# Tuning an antibody Fv against a cupredoxin-like protein

The target is the EfeO-type cupredoxin-like domain-containing protein from Tateyamaria.

Target sequence: MQRMMQIGAVLATLTTATAVSAAEHEILILPDAYFPSILYIDDGDTVIFVNLTESDHNIVAKNGKWAVGPIGPNSTHSMVVEKGTQTTFYDADVVSEEDGTFLVEGKMSFGEAPLD

Starting Fv, numbered sequentially along each chain: VH: QVQLQQSGPRLVRPSQTLSLTCAISGDSIDDDSEFWSWIRQSPSRGLEWLGRTYYDSDWANEYAVSVKSRITVNPDTSRNQFTLQLNSVTPEDTALYYCARGVFGSGGGGFDYWGQGTLVTVSS VL: QSALTQPASVSGSPGQSITISCTGTSSDVGYSNFVTWYQQHPDKAPKVLLYYVSRRPSGVSSRFSGSKSGNTASLTISGLQAEDQADYHCSSLASSSTFVFGGGTKLTVL

Folding the sequences together gives this model.
């Protein structure tokens, strides 16, 4: 709906084309991975974690400054990201039984995704 | 095998700076999966975490609120070591000081290797 | 003053189970599962016993178990043995990205 109005109305209102809307991005929580494994974001964007598994999952920032969860099966949780937000995170519920390290890592990166 | 070897003076006068060094072998201080902390222990306060340094695209520090105004923890990559500097010490800073390693991917809370400990006395 | 509250001492007889509590706030123990338990024998550095509330490093007996509810974490030692006589410490990674410790618990095996 917004796109069709944007074509017609955009020609009338595009004098403000420098206004940047915060985007929303999804990260899918899978049993042994995040998808995408690297999410490209801008300052002020919203990241939505979507749990596609049958168990609760907790997400923890590498430096401990943010944590999300538990996120229940088929549930979501949103967070706003800013420059300075810790961009490496782990699935706290998927760990090595041998040494307790987190086996699933995800990343966010400020900037454009590489081509290919 | 990872080992942490501490050095530094054991007696410090009030109002001076306490300085300790922790040398690392069997590991690299700039391994971005790891962080390096100072922890002290006294009969009256038990274990008390003071601060850490770690490499994550750049060097970062976090410090305990109780000492934040007086503490610096610095890495030295060329010597593979890190230091504690605690300014303006009082007799209440008398404690057994440890350096310790932590690993981010192991739940962010476990200190798996510890130095031998240095008993620092602050007195006239 | 320690940030986390532990009982100062606990005792038990060989073969019994004992539990040590560690109570904090919604900014530390209640903030996340970054809770670690340490065992410390006299004149030794602390050794990790449990991390992430309940997980055991390789080489730690299954007699040690952990749990957390709200702002309180618990360490349970089953089948108490003489060598379990030690000090036990809890720690938490707080929301400020700082660590806090409990005051420690001296376990006496009778």
């Amino acid at each position: 709906m917004q796109r069709m109005m944007q074509i017609g109305a955009v020609l009338a209102t595009l004098t403000t084309a420098t206004a940047v809307s915060a985007a929303e991005h999804e990260i899918l929580i899978l049993p042994d991975a995040y998808f995408p494994s690297i999410l490209y974001i801008d300052d002020g964007d919203t990241v939505i974690f979507v749990n596609l598994t049958e168990s609760d999952h907790n997400i923890v920032a590498k430096n401990g400054k943010w944590a999300v969860g538990p996120i229940g099966p088929n549930s979501t949780h949103s967070m706003v990201v800013e420059k300075g937000t810790q961009t490496t995170f782990y699935d706290a519920d998927v760990v090595s039984e041998e040494d307790g390290t987190f086996l699933v890592e995800g990343k966010m990166s400020f900037g454009e995704a590489p081509l290919d | 095998q990872v080992q942490l070897q501490q050095s530094g003076p054991r007696l410090v006068r009030p109002s001076q700076t306490l300085s300790l060094t922790c040398a690392i072998s069997g590991d690299s201080i700039d391994d971005d999966s790891e962080f390096w902390s100072w922890i002290r222990q006294s009969p009256s306060r038990g274990l008390e975490w003071l601060g850490r340094t770690y490499y994550d695209s750049d060097w970062a520090n976090e410090y305990a609120v109780s000492v934040k105004s007086r503490i610096t923890v610095n890495p030295d990559t060329s010597r593979n070591q890190f230091t504690l500097q605690l300014n303006s010490v009082t007799p209440e800073d008398t404690a057994l000081y440890y350096c310790a390693r932590g690993v981010f991917g192991s739940g962010g809370g476990g200190f798996d290797y510890w130095g031998q400990g240095t008993l620092v006395t602050v007195s006239s | 003053q320690s940030a986390l509250t532990q009982p100062a001492s606990v005792s038990g007889s060989p073969g019994q189970s004992i539990t040590i509590s560690c109570t904090g706030t919604s900014s530390d123990v209640g903030y996340s599962n970054f809770v670690t338990w340490y065992q410390q024998h006299p004149d030794k550095a602390p050794k990790v016993l449990l991390y992430y509330v309940s997980r055991r490093p390789s080489g730690v007996s299954s007699r040690f178990s952990g749990s957390k509810s709200g702002n309180t974490a618990s360490l349970t030692i089953s089948g108490l043995q003489a060598e379990d006589q030690a000090d036990y410490h809890c720690s938490s990674l707080a929301s400020s990205s700082t660590f806090v410790f409990g005051g420690g618990t001296k376990l006496t095996v009778l």

All structures and binding outcomes here are computed predictions, not measurements.

## Heavy-chain loops and their light-chain neighbours

Does heavy Asp56Thr + light Tyr52Asp bind more tightly than the starting design, our template? Heavy Asp56 forms a salt bridge with target Lys62 and a hydrogen bond with target Gln86, while light Tyr52 rests against target Ala92.

No, it is predicted to bind far less tightly, and the template stays. No reliable pose emerges, but losing the charge that pairs with target Lys62 is a plausible cause.

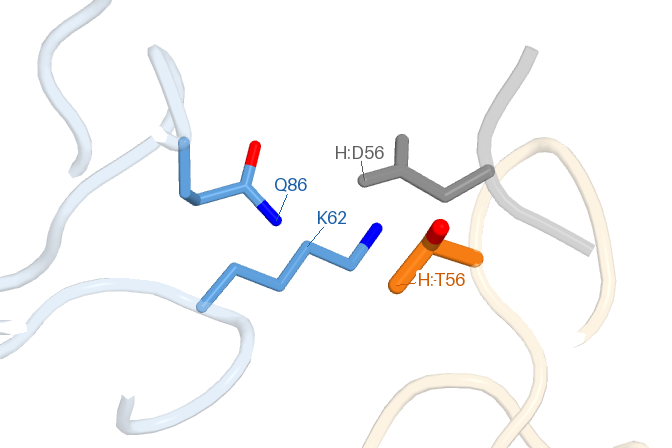
Heavy Asp56Thr, with the old side chain gray, the new one orange, and target Lys62 and Gln86 blue. Only one of the repeated predictions is pictured each time, with dashes for its possible hydrogen bonds; the description keeps to bonds found in a majority of the models.

Imagine the template with heavy Phe104Asp + Ser106Asp + Gly107Ser. How would its affinity compare? Heavy Phe104 lies against target Lys62, and the other two graze target Phe102.

Predicted affinity is much lower, and the binding geometry is uncertain. The aromatic ring may be missed, or the added carboxylates may be costly to bury.

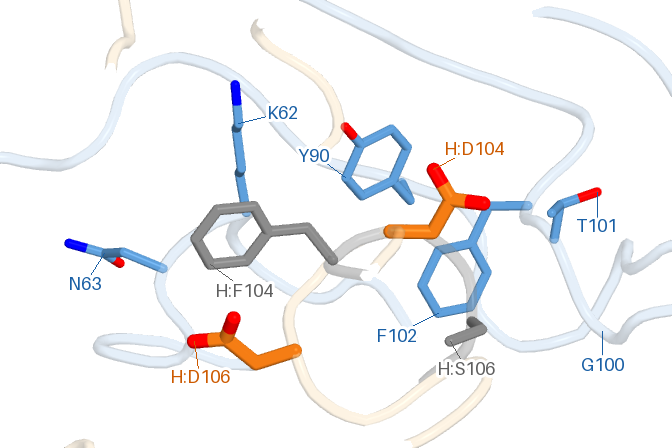
Heavy Phe104Asp + Ser106Asp with target Lys62, Tyr90 and Phe102.

Does heavy Tyr54His + Asp56Trp help or hurt? Heavy Tyr54 brushes target Asn63, and heavy Asp56 pairs with target Lys62.

It hurts predicted binding badly, leaving no dependable pose. Both a small and a large replacement for heavy Asp56 now accompany steep losses, suggesting that its charge matters, though neither is tested alone.

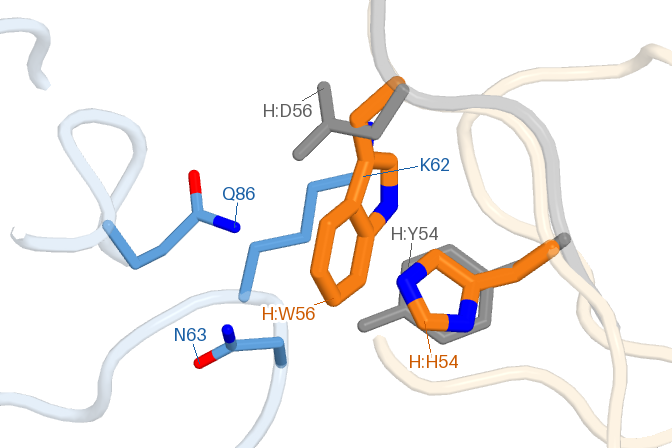
Heavy Tyr54His + Asp56Trp laid onto the template's pose, with target Lys62, Asn63 and Gln86.

## Contacts with the target's backbone

Does heavy Arg52Tyr + light Tyr51Thr + light Ser95Leu tighten binding? Heavy Arg52 and light Tyr51 hydrogen-bond to the target backbone at Asn63 and Gly100, respectively. Light Ser95 skims target Gly64 and Lys65.

No, modelled binding is far weaker. With no trustworthy pose, one can only suspect that the replacements cannot reproduce those hydrogen bonds.

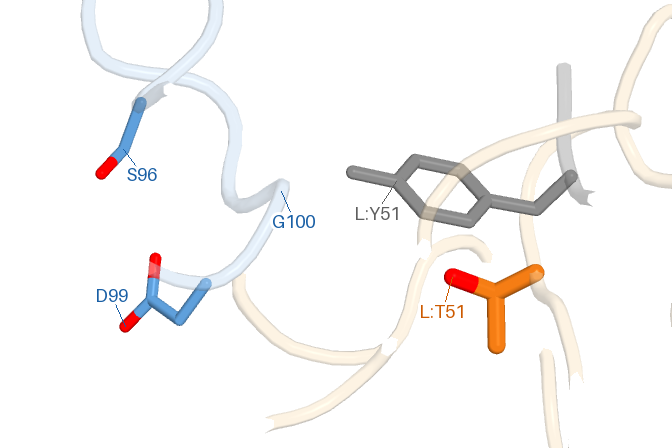
Light Tyr51Thr with target Ser96, Asp99 and Gly100.

How would affinity compare with heavy Arg52Tyr + light Arg55His + light Ser95Thr? This candidate revisits two of those positions and adds light Arg55, which bonds to the backbone of target Ala92 and leans on target Val95.

Computed affinity is much lower, again without a clear pose. Heavy Arg52Tyr is the shared suspect, perhaps because a rigid ring cannot reach the backbone as arginine does.

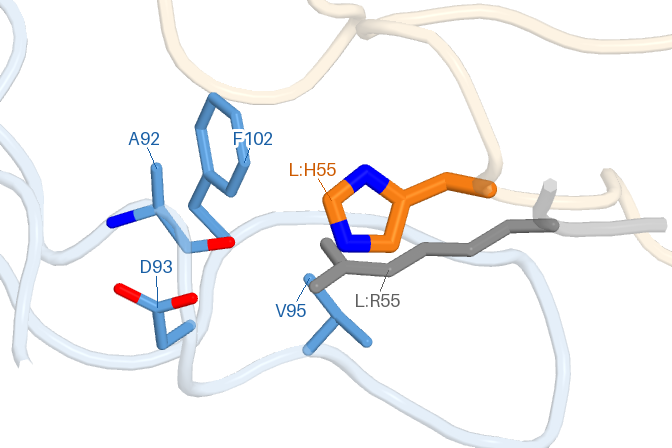
Light Arg55His with target Ala92, Asp93, Val95 and Phe102.

Does heavy Tyr54Asp + light Ser97Arg help or hurt? Heavy Tyr54 lightly touches target Asn63. Light Ser97 bonds to that residue's backbone and sits against target Lys65.

It is predicted to hurt greatly, and the Fv cannot be placed with confidence. Arginine may be repelled by target Lys65, although the lost tyrosine could also matter.

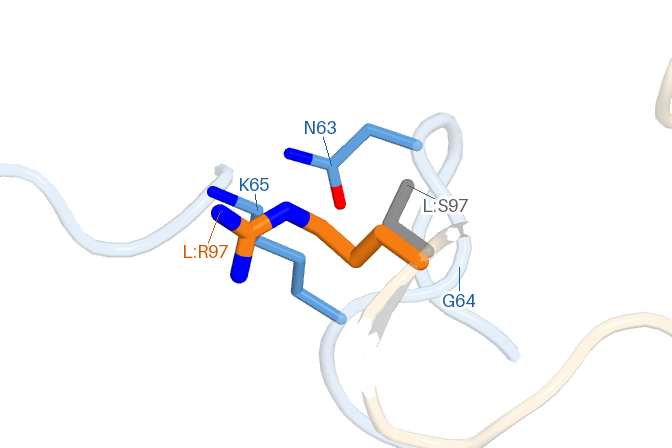
Light Ser97Arg laid onto the template's pose, with target Asn63, Gly64 and Lys65.

Does heavy Gly105Asp + light Arg55Met bind more tightly? Heavy Gly105 bonds backbone to backbone with target Phe102, and light Arg55 contacts target Ala92 and Val95.

No, it is expected to bind about as tightly, so the template stays. The aspartate keeps the backbone bond and meets target Tyr90, while the methionine moves to target Gly100. Light Tyr31 and Tyr52 gain bonds to the target backbone at Gly64 and Ala92, possibly offsetting the arginine's lost contacts.

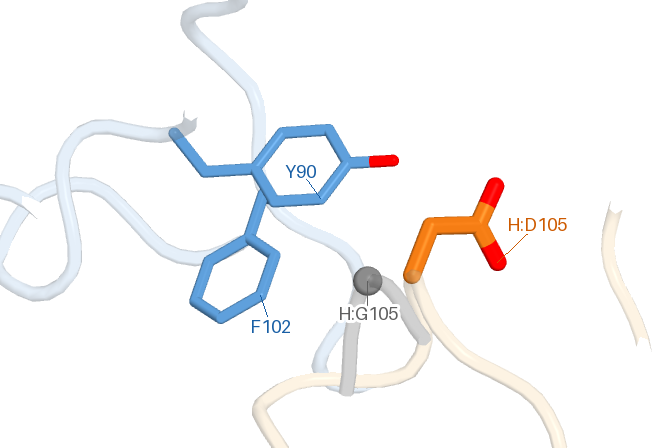
Heavy Gly105Asp with target Tyr90 and Phe102.

Imagine instead heavy Ser28Leu + light Arg55Lys. What happens to affinity? Heavy Ser28 has no lasting target contact, whereas light Arg55 reaches target Ala92 and Val95.

Predicted affinity is roughly unchanged, and neither mutation is kept. The lysine settles against target Gly100, and light Tyr52 trades packing against target Ala92 for a bond to its backbone. Light Arg55 again appears replaceable.

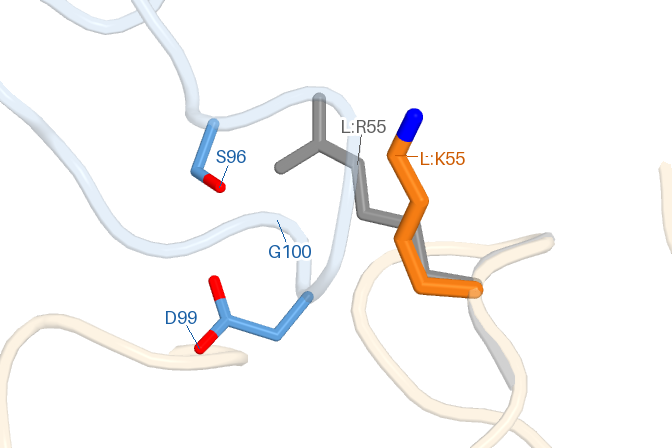
Light Arg55Lys with target Ser96, Asp99 and Gly100, the template laid onto the candidate's pose.

Does light Tyr52Phe + Ser97Gln help or hurt? Light Tyr52 touches target Ala92, and light Ser97 contacts target Asn63 and Lys65.

It hurts modelled binding severely. No reliable pose is available to show whether the missing tyrosine hydroxyl or the longer glutamine is responsible.

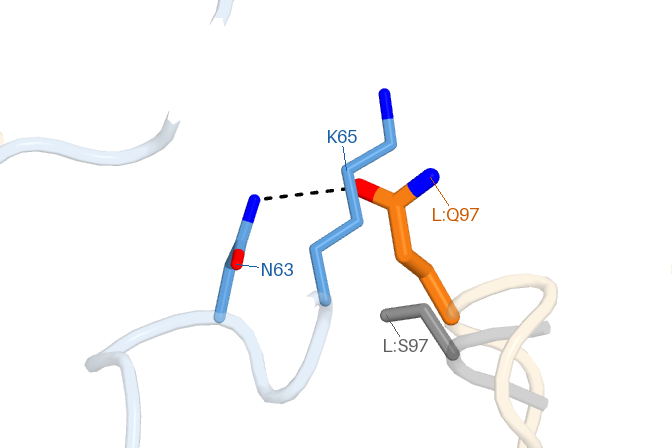
Light Ser97Gln with target Asn63 and Lys65.

Does light Ser58His + Ser97Leu bind more tightly? Light Ser58 only grazes target Glu98, while light Ser97 bonds to the backbone of target Asn63 and touches target Lys65.

No, predicted binding is about equal, and the template stays. The histidine makes no steady contact, and the leucine retains only target Lys65. The pose shifts: heavy Asp32 swaps its backbone bond with target Lys62 for a salt bridge, and heavy Gly105 loses its bond to target Phe102. Gains and losses may cancel, and bulk at light 97 seems tolerable here.

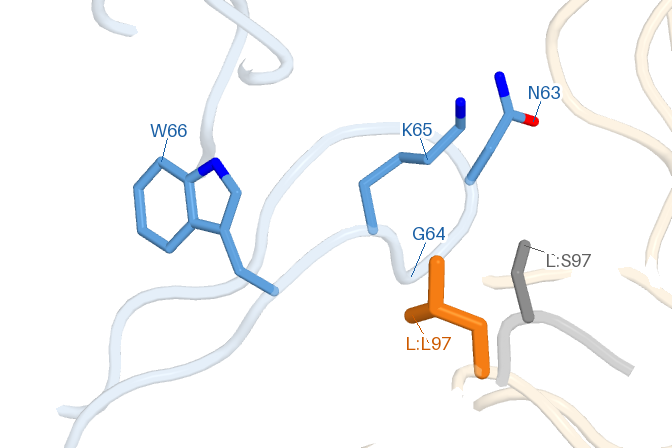
Light Ser97Leu with target Asn63, Gly64, Lys65 and Trp66.

## CDR-H3 and the surrounding loops

Picture the template with heavy Gly108Ala + light Ser32Ala. How would its affinity compare? Neither original residue touches the target consistently.

Predicted affinity is much higher, and this candidate becomes the template. Heavy Ala108 makes no steady contact and light Ala32 just brushes target Ala67, but neighbouring light Tyr31 now bonds to the backbone of target Gly64 and presses against target Trp66. The alanines may act indirectly by favoring useful loop shapes, though their contributions cannot be separated.

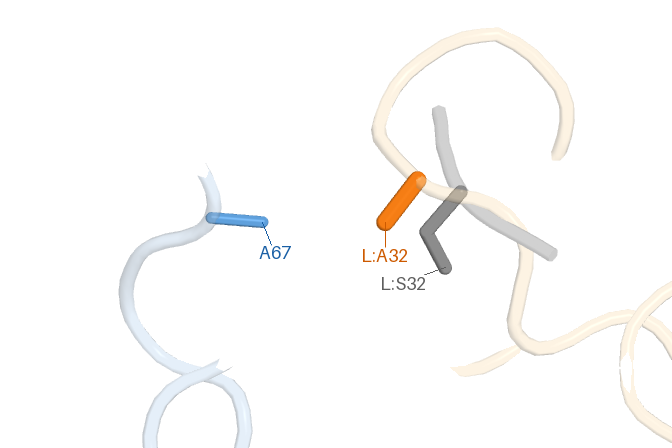
Light Ser32Ala with target Ala67.

Does heavy Val103His + heavy Gly105Lys + light Ser54Asn help or hurt? Of these residues, only heavy Gly105 holds the target, through its backbone bond with target Phe102.

It helps predicted binding, and all three mutations enter the template. The lysine keeps that bond and lies against target Tyr90 and Phe102, while the other new residues make no stable contact. Its long hydrocarbon stem plausibly suits those aromatic rings, outweighing the loss of heavy Arg52's bond to target Asn63.

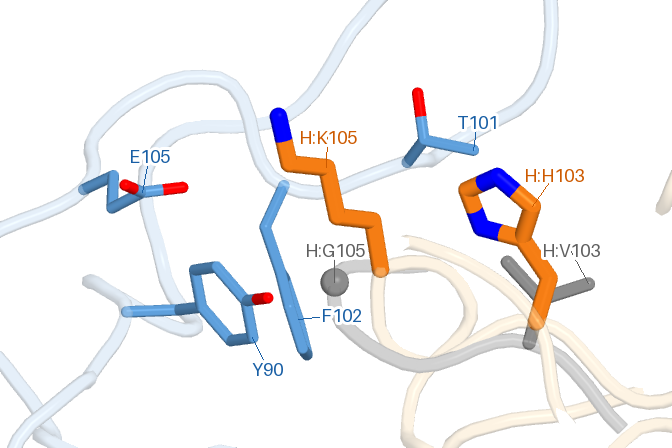
Heavy Val103His + Gly105Lys with target Tyr90, Thr101, Phe102 and Glu105.

Does heavy Gly107Leu + light Ser97Gly bind more tightly than this template? Heavy Gly107 skims target Phe102, and light Ser97 contacts target Asn63 and Lys65.

Yes, it is predicted to bind more tightly, and both mutations are kept. The leucine has no persistent contact and the glycine only faint ones. However, heavy Glu62 gains a salt bridge with target Lys65, and heavy Arg52 regains the backbone of target Asn63. Removing the serine side chain may let this target loop settle toward the heavy chain.

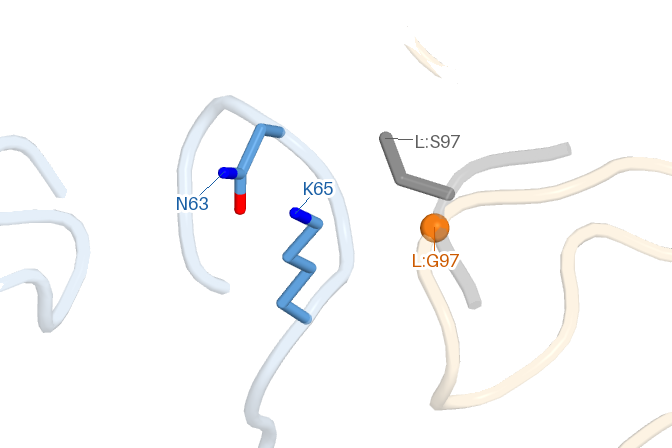
Light Ser97Gly with target Asn63 and Lys65.

How would affinity change with heavy Phe104Gly + heavy Lys105Gly + light Arg55Lys? Heavy Phe104 meets target Lys62, and heavy Lys105 spans target Tyr90, Thr101 and Phe102. Light Arg55 bonds to the backbone of target Ala92.

Computed affinity is far lower, so the template stays. The glycines lose nearly all those contacts, including the backbone bond to target Phe102, and light Lys55 rests on target Val95. Since light Arg55Lys is tolerated in an earlier candidate, the stripped, more flexible heavy loop is the likelier cause.

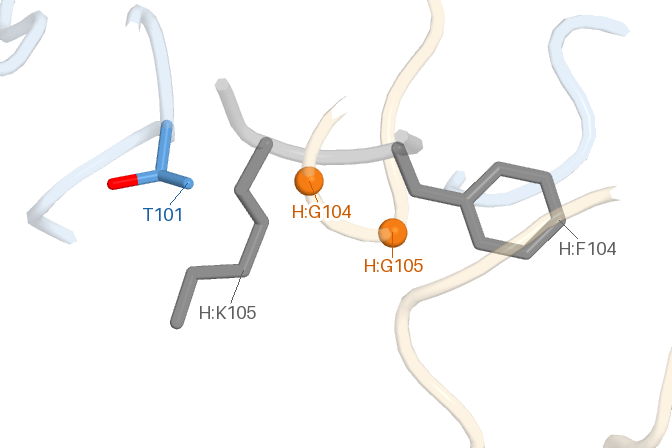
Heavy Phe104Gly + Lys105Gly with target Thr101, the template laid onto the candidate's pose.

Does heavy Arg52Tyr + heavy Phe104Leu + light Arg55Ile help or hurt? The arginines bond to the target backbone at Asn63 and Ala92, respectively, and the phenylalanine touches target Lys62.

It hurts predicted binding greatly and is set aside. The leucine still reaches target Lys62, but the tyrosine and isoleucine make no steady contact, and heavy Lys105 loses its packing against target Thr101 and Phe102. The missing hydrogen bonds and looser packing probably both contribute.

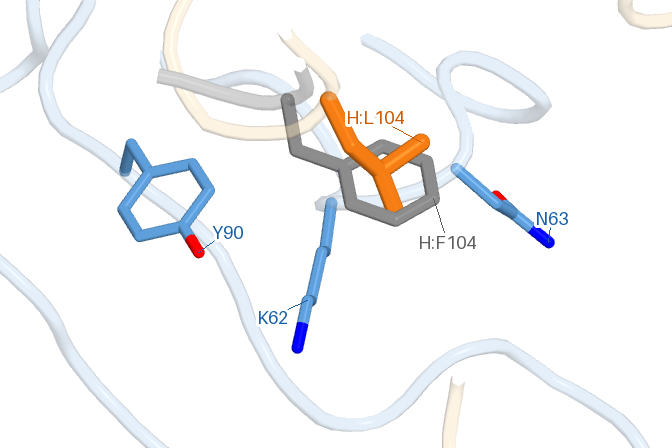
Heavy Phe104Leu with target Lys62, Asn63 and Tyr90.

## The whole interface

The best design carries heavy Val103His + Gly105Lys + Gly107Leu + Gly108Ala and light Ser32Ala + Ser54Asn + Ser97Gly. Its interface is confidently modelled, and its predicted binding is far better than the starting design's.

Final sequence: VH: QVQLQQSGPRLVRPSQTLSLTCAISGDSIDDDSEFWSWIRQSPSRGLEWLGRTYYDSDWANEYAVSVKSRITVNPDTSRNQFTLQLNSVTPEDTALYYCARGHFKSLAGGFDYWGQGTLVTVSS VL: QSALTQPASVSGSPGQSITISCTGTSSDVGYANFVTWYQQHPDKAPKVLLYYVNRRPSGVSSRFSGSKSGNTASLTISGLQAEDQADYHCSSLASSGTFVFGGGTKLTVL

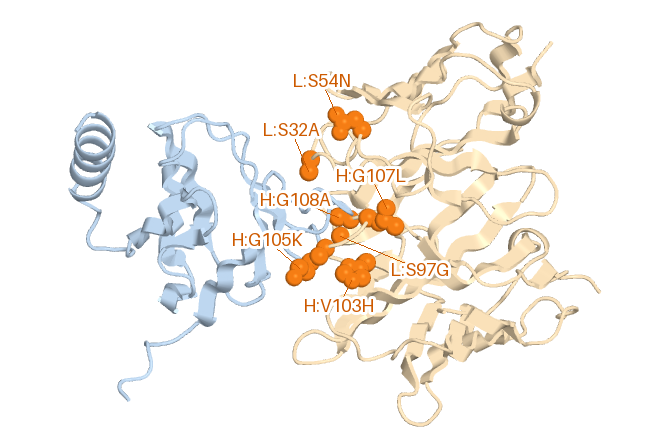
The final complex, with the target pale blue, the binder pale orange and the mutated side chains as orange spheres.

Around the target's Lys62 to Lys65 loop, the predictions favor acidic side chains at heavy 56 and 62 to pair with the lysines. They also favor arginine at heavy 52 to reach the backbone and phenylalanine at heavy 104 against target Lys62. Light Tyr31 engages target Gly64 through Ala67, supported perhaps by small residues at light 32 and 97.

At target Tyr90 and Phe102, they favor a long side chain such as lysine at heavy 105, with its backbone bond intact, and alanine at heavy 108. Light Tyr51 and Tyr52 hold target Asp99 and Ala92, while light 55 appears to accept methionine or lysine.

They argue against removing heavy Asp56's charge, placing tyrosine at heavy 52, stripping heavy 104 and 105 to glycine, or putting arginine or glutamine at light 97. Every candidate combines mutations, so each single-position preference remains an inference.